The starting design is an antibody Fv that sits against the helices of the PABC domain of Neosartorya fischeri polyadenylate-binding protein (cytoplasmic and nuclear). Every structure and binding outcome here is computed rather than measured.

Target: TGGLTAQTLNAVPPPQQKQMLGEALYPKIQAQQPELAGKITGMLLEMDNTELLGLLEDEEALRAKVDEALSVYDEYMK

Starting design: VH: QVQLVQSGAEVKKPGASVKVSCKAFGYTFTIYFLHWVRQAPGQGLEWVGWIPPDDDKTNYAQKFQGRVTMTRDTSISTAYMELSRLRSDDTAVYYCARIALLKRHYDIWGQGTMVTVSS VL: DIQMTQSPSSVSASVGDRVTIACRASESRRKTLNWYQQRPGKAPQLLIYAASRLQSGVPSRFSGSGSGTDFTLTINSLQPEDFATYYCQQFYSGRATFGGGTKLEIK

Predicted structure:
């Protein structure tokens, strides 16, 4: 998780929690999707924080969720 | 705490321009699309366009092409909509709204900015 | 290219009544229809998304249903704060399309 845990996250107010999760997710998402990393990060932040913490620990699950978000994005932009 | 705060009401003459601002609080500005939606007095909601969070590839409704420009200043978390060559039928409340793109809906709306165009 | 038709355009009802508002889309898009409430002088607020999912903080007397092209918003046991205008909405090719609105007035 790169040091981000439920304990670390709960030490800050809720709006800051999303910002912290975004910052942790962004480089991992960028590695998979360089051109759309910002957009995909924003989409994933819609999920519950507990689920997002799980994605930070599971690269395969994150890859699958990024693929899902890309599919939604492509359909939205169609 | 998450909110969009828009600039104050404007009164303009036909032919002028107006620039409405929309300042974001409580979220990472650079990762969310913003849309602009307007509402003429007593009328329904009409989509104006959107600006991406991280580039300038804007998308505008056809009726506003050539008259609207959407920009942003990420250093102050603020989006702008400028409408030129104003006409009386541009009189409306202009809203900015954040899209929840994965869920496909607007989750945060600004309070609206009344723009009145009269001679 | 989506056309959104709402009916009725207005409805008069009393506190405690059940009200149903209809929205017809010209094209089917996987239950992606949203409902917004707009109180006088206020910005719209999300009530229902994905046709039937209640947004956090929205009272359970609101419900949405429908699929394909025909959708409804139902308000059970109207409260004074529910007298507002209601809009359905979908996205098509990144563009938002709104229904014409239904004004719910006190009888």
């Amino acid at each position: 998780t790169g040091g981000l845990t439920a304990q670390t996250l709960n030490a800050v107010p809720p709006p800051q929690q999303k910002q912290m999760l975004g910052e942790a997710l962004y480089p991992k998402i960028q590695a998979q999707q360089p051109e759309l990393a910002g957009k995909i990060t924003g989409m994933l932040l819609e999920m519950d924080n507990t689920e997002l913490l799980g994605l930070l620990e599971d690269e395969e699950a994150l890859r699958a969720k990024v693929d899902e978000a890309l599919s939604v994005y492509d359909e939205y932009m169609k | 705490q998450v909110q969009l705060v828009q600039s104050g009401a404007e009164v303009k003459k036909p032919g002028a321009s107006v620039k409405v601002s929309c300042k974001a609080f409580g979220y990472t500005f650079t990762i969310y699309f913003l849309h602009w939606v307007r509402q003429a007095p007593g009328q329904g909601l009409e989509w104006v366009g959107w600006i991406p969070p991280d580039d300038d590839k804007t998308n505008y409704a056809q009726k506003f092409q050539g008259r609207v420009t959407m920009t942003r200043d990420t250093s102050i978390s603020t989006a702008y909509m400028e409408l030129s060559r104003l006409r009386s039928d541009d009189t409306a409340v202009y809203y900015c709204a954040r899209i929840a793109l994965l869920k496909r809906h607007y989750d945060i709306w600004g309070q609206g900015t009344m723009v009145t165009v009269s001679s | 290219d989506i056309q959104m038709t709402q009916s009725p355009s207005s409805v008069s009802a009393s506190v405690g009544d059940r009200v149903t508002i209809a929205c017809r889309a010209s094209e089917s898009r996987r239950k992606t229809l949203n409902w917004y409430q707009q109180r006088p002088g206020k910005a719209p607020q999300l009530l229902i998304y994905a046709a039937s999912r209640l947004q956090s903080g929205v009272p359970s007397r609101f419900s949405g249903s429908g699929s394909g092209t025909d959708f409804t918003l139902t308000i059970n046991s109207l409260q004074p704060e529910d007298f507002a205008t209601y809009y359905c909405q979908q996205f098509y090719s990144g563009r938002a399309t709104f229904g014409g609105g239904t004004k719910l007035e006190i009888k």

Numbering runs sequentially along each chain, and binder residues are marked heavy or light. In CDR-H3, heavy L101 and L102 lie against target M43, while the loop's backbone hydrogen-bonds to target E46. Both chains gather around target Y76. Heavy D54 and D55 form salt bridges with target K39, as do heavy R104 and light R30 with target E75.

Would the mutant with heavy A100→R and light S93→D be preferred over the starting design?

Prediction: Yes, it is expected to bind better, and becomes the running best. Heavy R100 turns simple packing on target E46 into a salt bridge. Light D93 gives up serine's hydrogen bond to the target K78 backbone and only grazes target E75. The pose shifts too, so the new charge pair is just one possible cause.

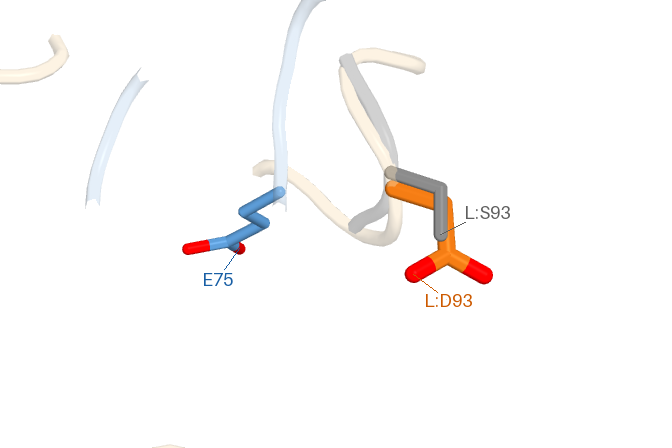
Light S93→D near target E75, with the old binder laid onto the new pose, the old side chain gray, the new one orange and the target blue. Each close-up shows one of several predicted models, with close polar atoms joined by dashes; the discussion ignores those that don't recur across predictions.

If we make heavy D54→E, do we lose predicted affinity?

Prediction: No, it is about the same, and the running best stays. The longer acid finds no steady partner, and both salt bridges to target K39 disappear, suggesting they add little in this pose.

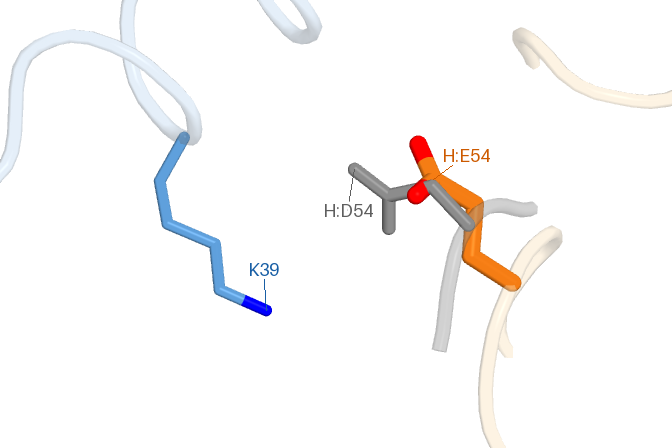
Heavy D54→E beside target K39.

Is heavy R100→A modelled as affinity-enhancing, affinity-reducing or affinity-neutral?

Prediction: Strongly affinity-reducing, so arginine stays. Alanine hardly reaches target E46, the salt bridge goes and the pose shifts. This lone swap shows that the design, as it stands, depends on the arginine, probably for that charge pair.

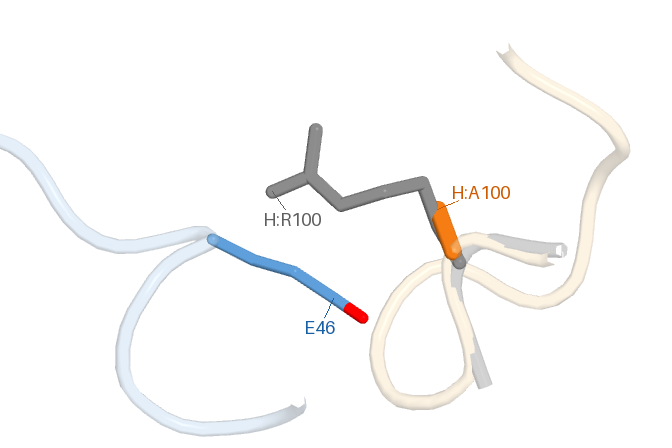
Heavy R100→A beside target E46, with the old binder laid onto the new pose.

What is the expected binding outcome of heavy I31→W with heavy P52→D?

Prediction: Probably much improved binding, and both swaps carry forward. Isoleucine touches target K18, L45 and E46; in a shifted pose, tryptophan spreads its broad ring across target G22, Y26, G38, T41 and L45. Glycines leave room for a ring to lie close to a helix. Heavy D52 forms a salt bridge with target K39, which proline only brushes. Either swap, or both, could explain the gain.

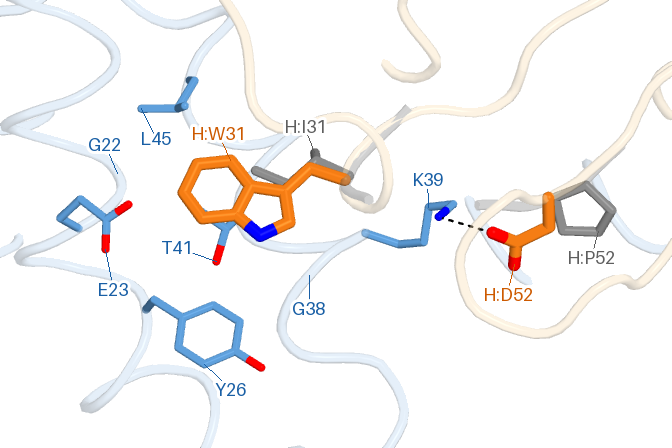
Heavy I31→W and P52→D among target G22, Y26, G38, K39, T41 and L45, with the old binder laid onto the new pose.

On this background, where does heavy R100→A fall: stronger predicted binder, weaker, or no change?

Prediction: Slightly stronger, making it the running best. In this pose arginine hydrogen-bonds to the backbone of target E46 but has no salt bridge, and alanine still rests against that residue. Arginine's value seems to depend on a pose that lets it pair its charge.

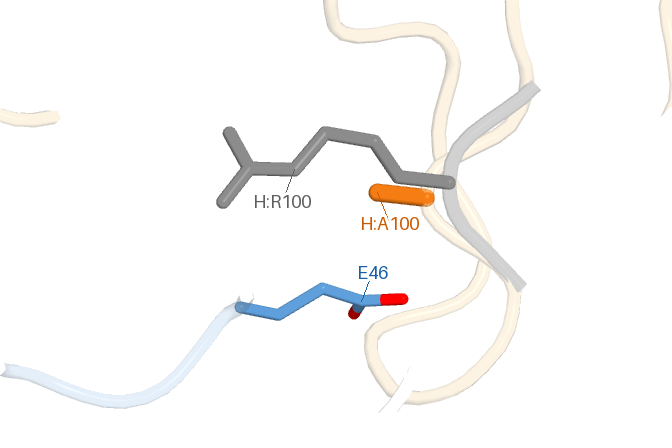
Heavy R100→A next to target E46.

Is the heavy F33→R mutant predicted to bind more tightly than the running best?

Prediction: No, about as tightly, so phenylalanine stays. Its ring touches target K39, Y73, Y76 and M77. Arginine keeps target M77 and hydrogen-bonds to target Y73, perhaps offsetting the lost packing.

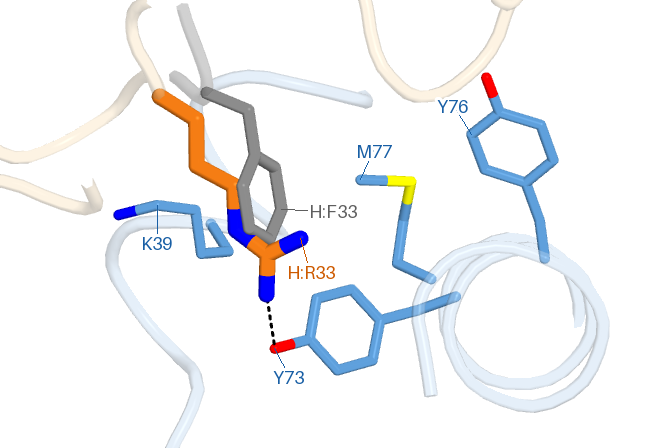
Heavy F33→R among target K39, Y73, Y76 and M77.

Would light R30→G be preferred over the running best for engaging the target?

Prediction: No; neither is expected to bind better, and the swap is dropped. Glycine loses the salt bridge to target E75. That link looks dispensable, possibly because heavy R104 pairs with the same glutamate.

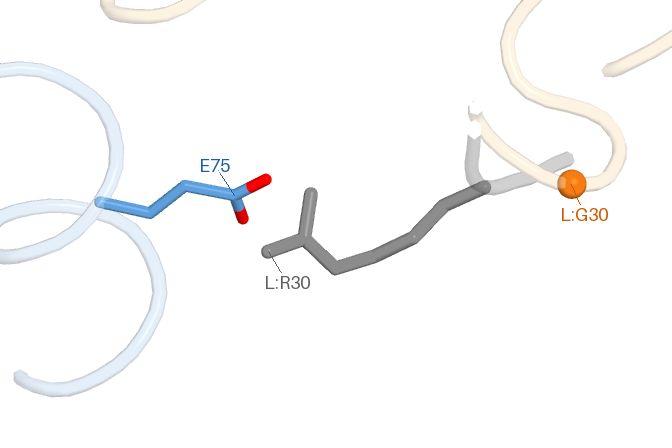
Light R30→G beside target E75.

If we make heavy F33→I and heavy K103→S, do we lose computed affinity?

Prediction: No, it holds roughly level, and neither swap is kept. Isoleucine retains target K39 and M77 but loses target Y73 and Y76. Serine, like lysine, bonds to target E46 through its own backbone, which may explain why a short side chain suffices.

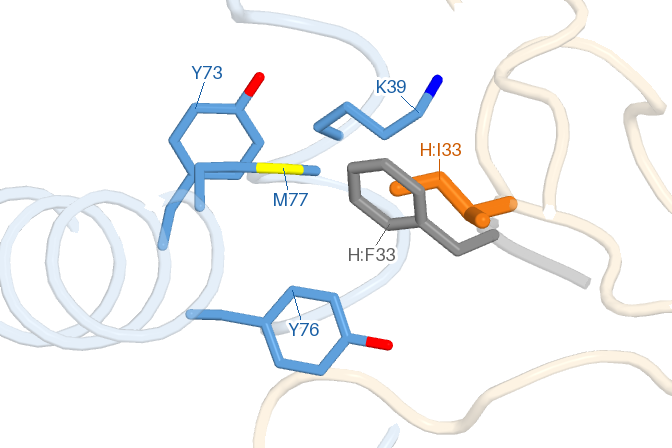
Heavy F33→I among target K39, Y73, Y76 and M77.

Is heavy T28→H with heavy L101→M expected to enhance affinity, reduce it or be neutral?

Prediction: About neutral, leaving the running best unchanged. Histidine loses threonine's hydrogen bond to target Q19. Methionine lets go of target V72 but preserves leucine's packing on target M43, Y73 and Y76, consistent with one hydrophobic side chain standing in for another.

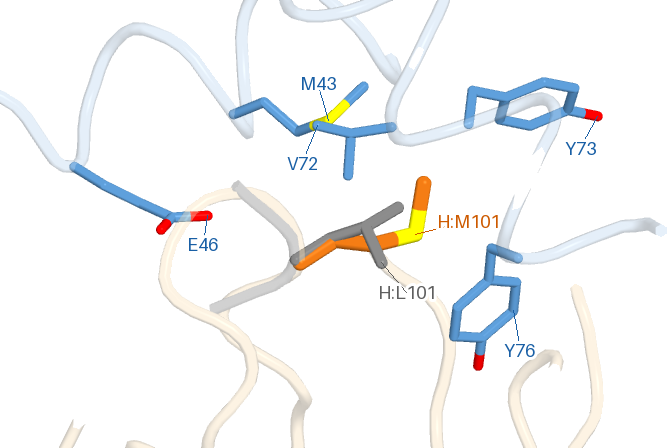
Heavy L101→M among target M43, E46, V72, Y73 and Y76.

What binding outcome should we expect from heavy L102→Y with light R30→I?

Prediction: Probably unchanged binding, so neither carries forward. Tyrosine keeps target M43 and A69, reaches target M47 and V72, and hydrogen-bonds to target E68. Light I30 loses the salt bridge to target E75, which light K31 takes up. The wider contact brings no evident benefit.

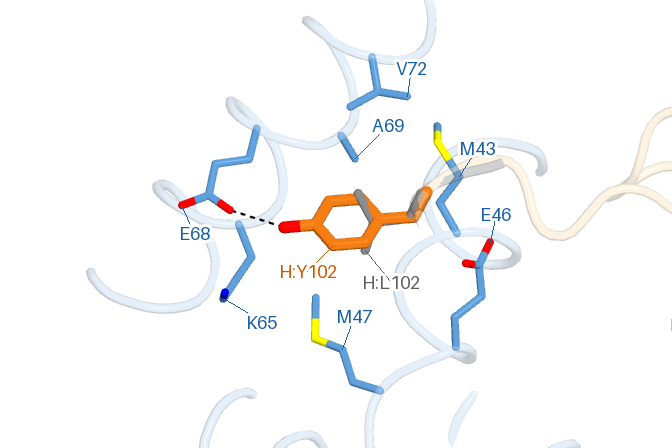
Heavy L102→Y among target M43, M47, E68, A69 and V72.

Which bin fits heavy W31→D with light D93→S: stronger predicted binder, weaker, or no change?

Prediction: Weaker, and both swaps are dropped. Of tryptophan's broad footprint, the small, charged aspartate keeps only target G38. Heavy R104 also loses its salt bridge to target E75. Light position 93 touches target K78 either way, so the missing ring is the likelier cause, though it is not isolated.

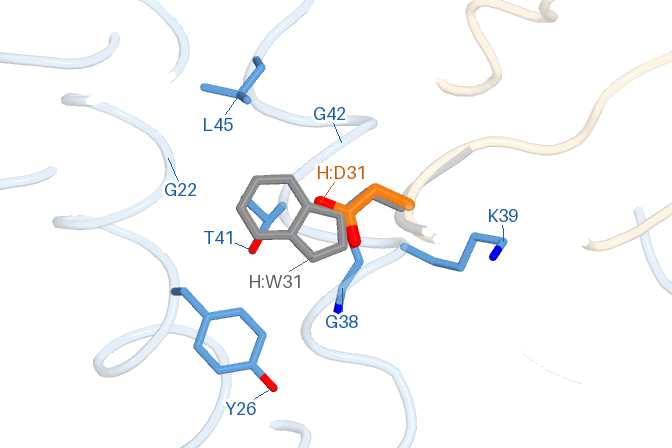
Heavy W31→D among target G22, Y26, G38, T41 and L45.

Is the mutant with heavy I99→L and heavy L102→R modelled to bind more tightly than the running best?

Prediction: No, about as tightly, and the running best stands. Heavy position 99 still leans on target Y76. Arginine keeps the contact with target M43 and the backbone bond to target E46. It adds packing on target M47 but brings its positive charge near target K65, effects that may cancel.

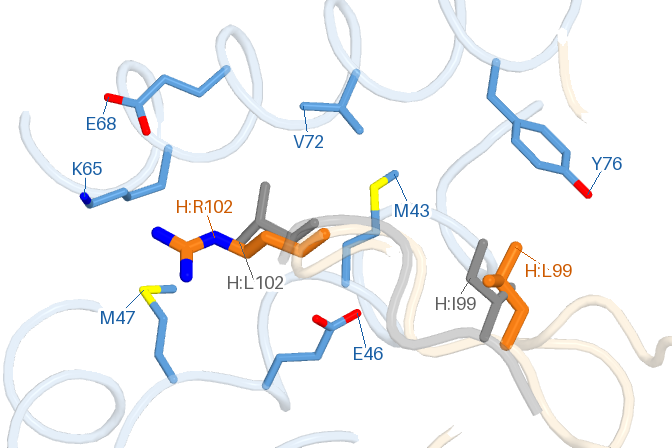
Heavy I99→L and L102→R among target M43, E46, M47, K65 and Y76.

Would heavy G26→V with light R30→H be preferred over the running best?

Prediction: No; computed binding is similar, so neither is adopted. Glycine skims target P15, and valine only skims target P15 and Q19. Histidine loses the salt bridge to target E75, and light K31 again steps in.

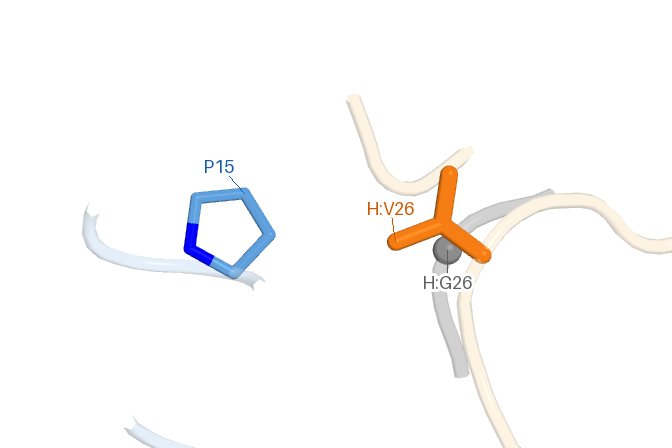
Heavy G26→V near target P15.

If we make heavy W31→V and light D93→S, do we lose predicted affinity?

Prediction: Yes, it falls, and the running best stays. Valine touches target G38 and bonds through its backbone to target K39, but loses target G22, Y26, T41 and L45. Light S93 still meets target K78. A small hydrophobe seems unable to replace the ring, though the light swap may contribute.

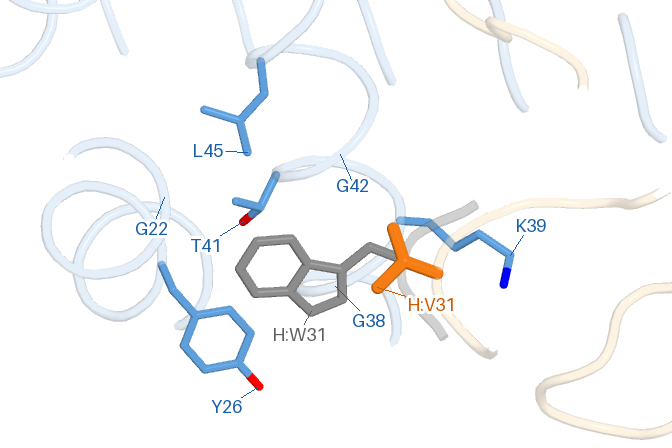
Heavy W31→V among target G22, Y26, G38, K39, T41 and L45.

The overall best carries heavy I31→W, heavy P52→D and light S93→D, with heavy position 100 back at alanine. It is predicted to bind far better than the start, and its interface is modelled with confidence.

Final design: VH: QVQLVQSGAEVKKPGASVKVSCKAFGYTFTWYFLHWVRQAPGQGLEWVGWIDPDDDKTNYAQKFQGRVTMTRDTSISTAYMELSRLRSDDTAVYYCARIALLKRHYDIWGQGTMVTVSS VL: DIQMTQSPSSVSASVGDRVTIACRASESRRKTLNWYQQRPGKAPQLLIYAASRLQSGVPSRFSGSGSGTDFTLTINSLQPEDFATYYCQQFYDGRATFGGGTKLEIK

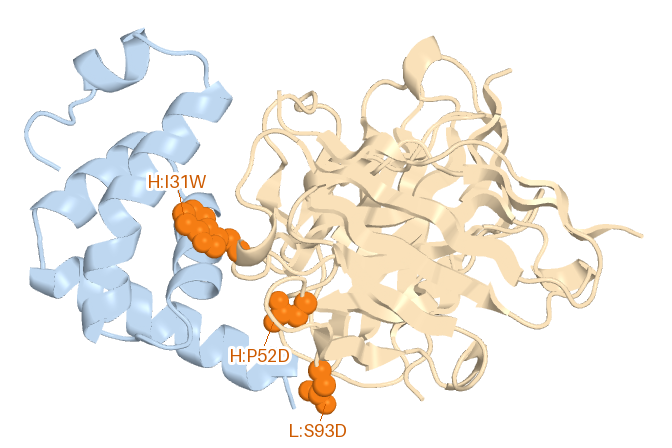
The final complex, with the target pale blue, the binder pale orange and side chains that differ from the start as orange spheres.

Against this target, the predictions favor a broad aromatic at heavy 31, covering the patch around target G22 and G38, together with an acid at heavy 52 facing target K39. They keep hydrophobic packing from heavy 99 and 101 on target Y76, and the CDR-H3 backbone bonded to target E46. Alanine is enough at heavy 100 in the final pose. Heavy 33, 102 and 103 and light 30 tolerate varied side chains, with no clear gain from those tried. The change to avoid is shrinking heavy W31, whether to a charged or a hydrophobic residue, at least alongside light D93→S.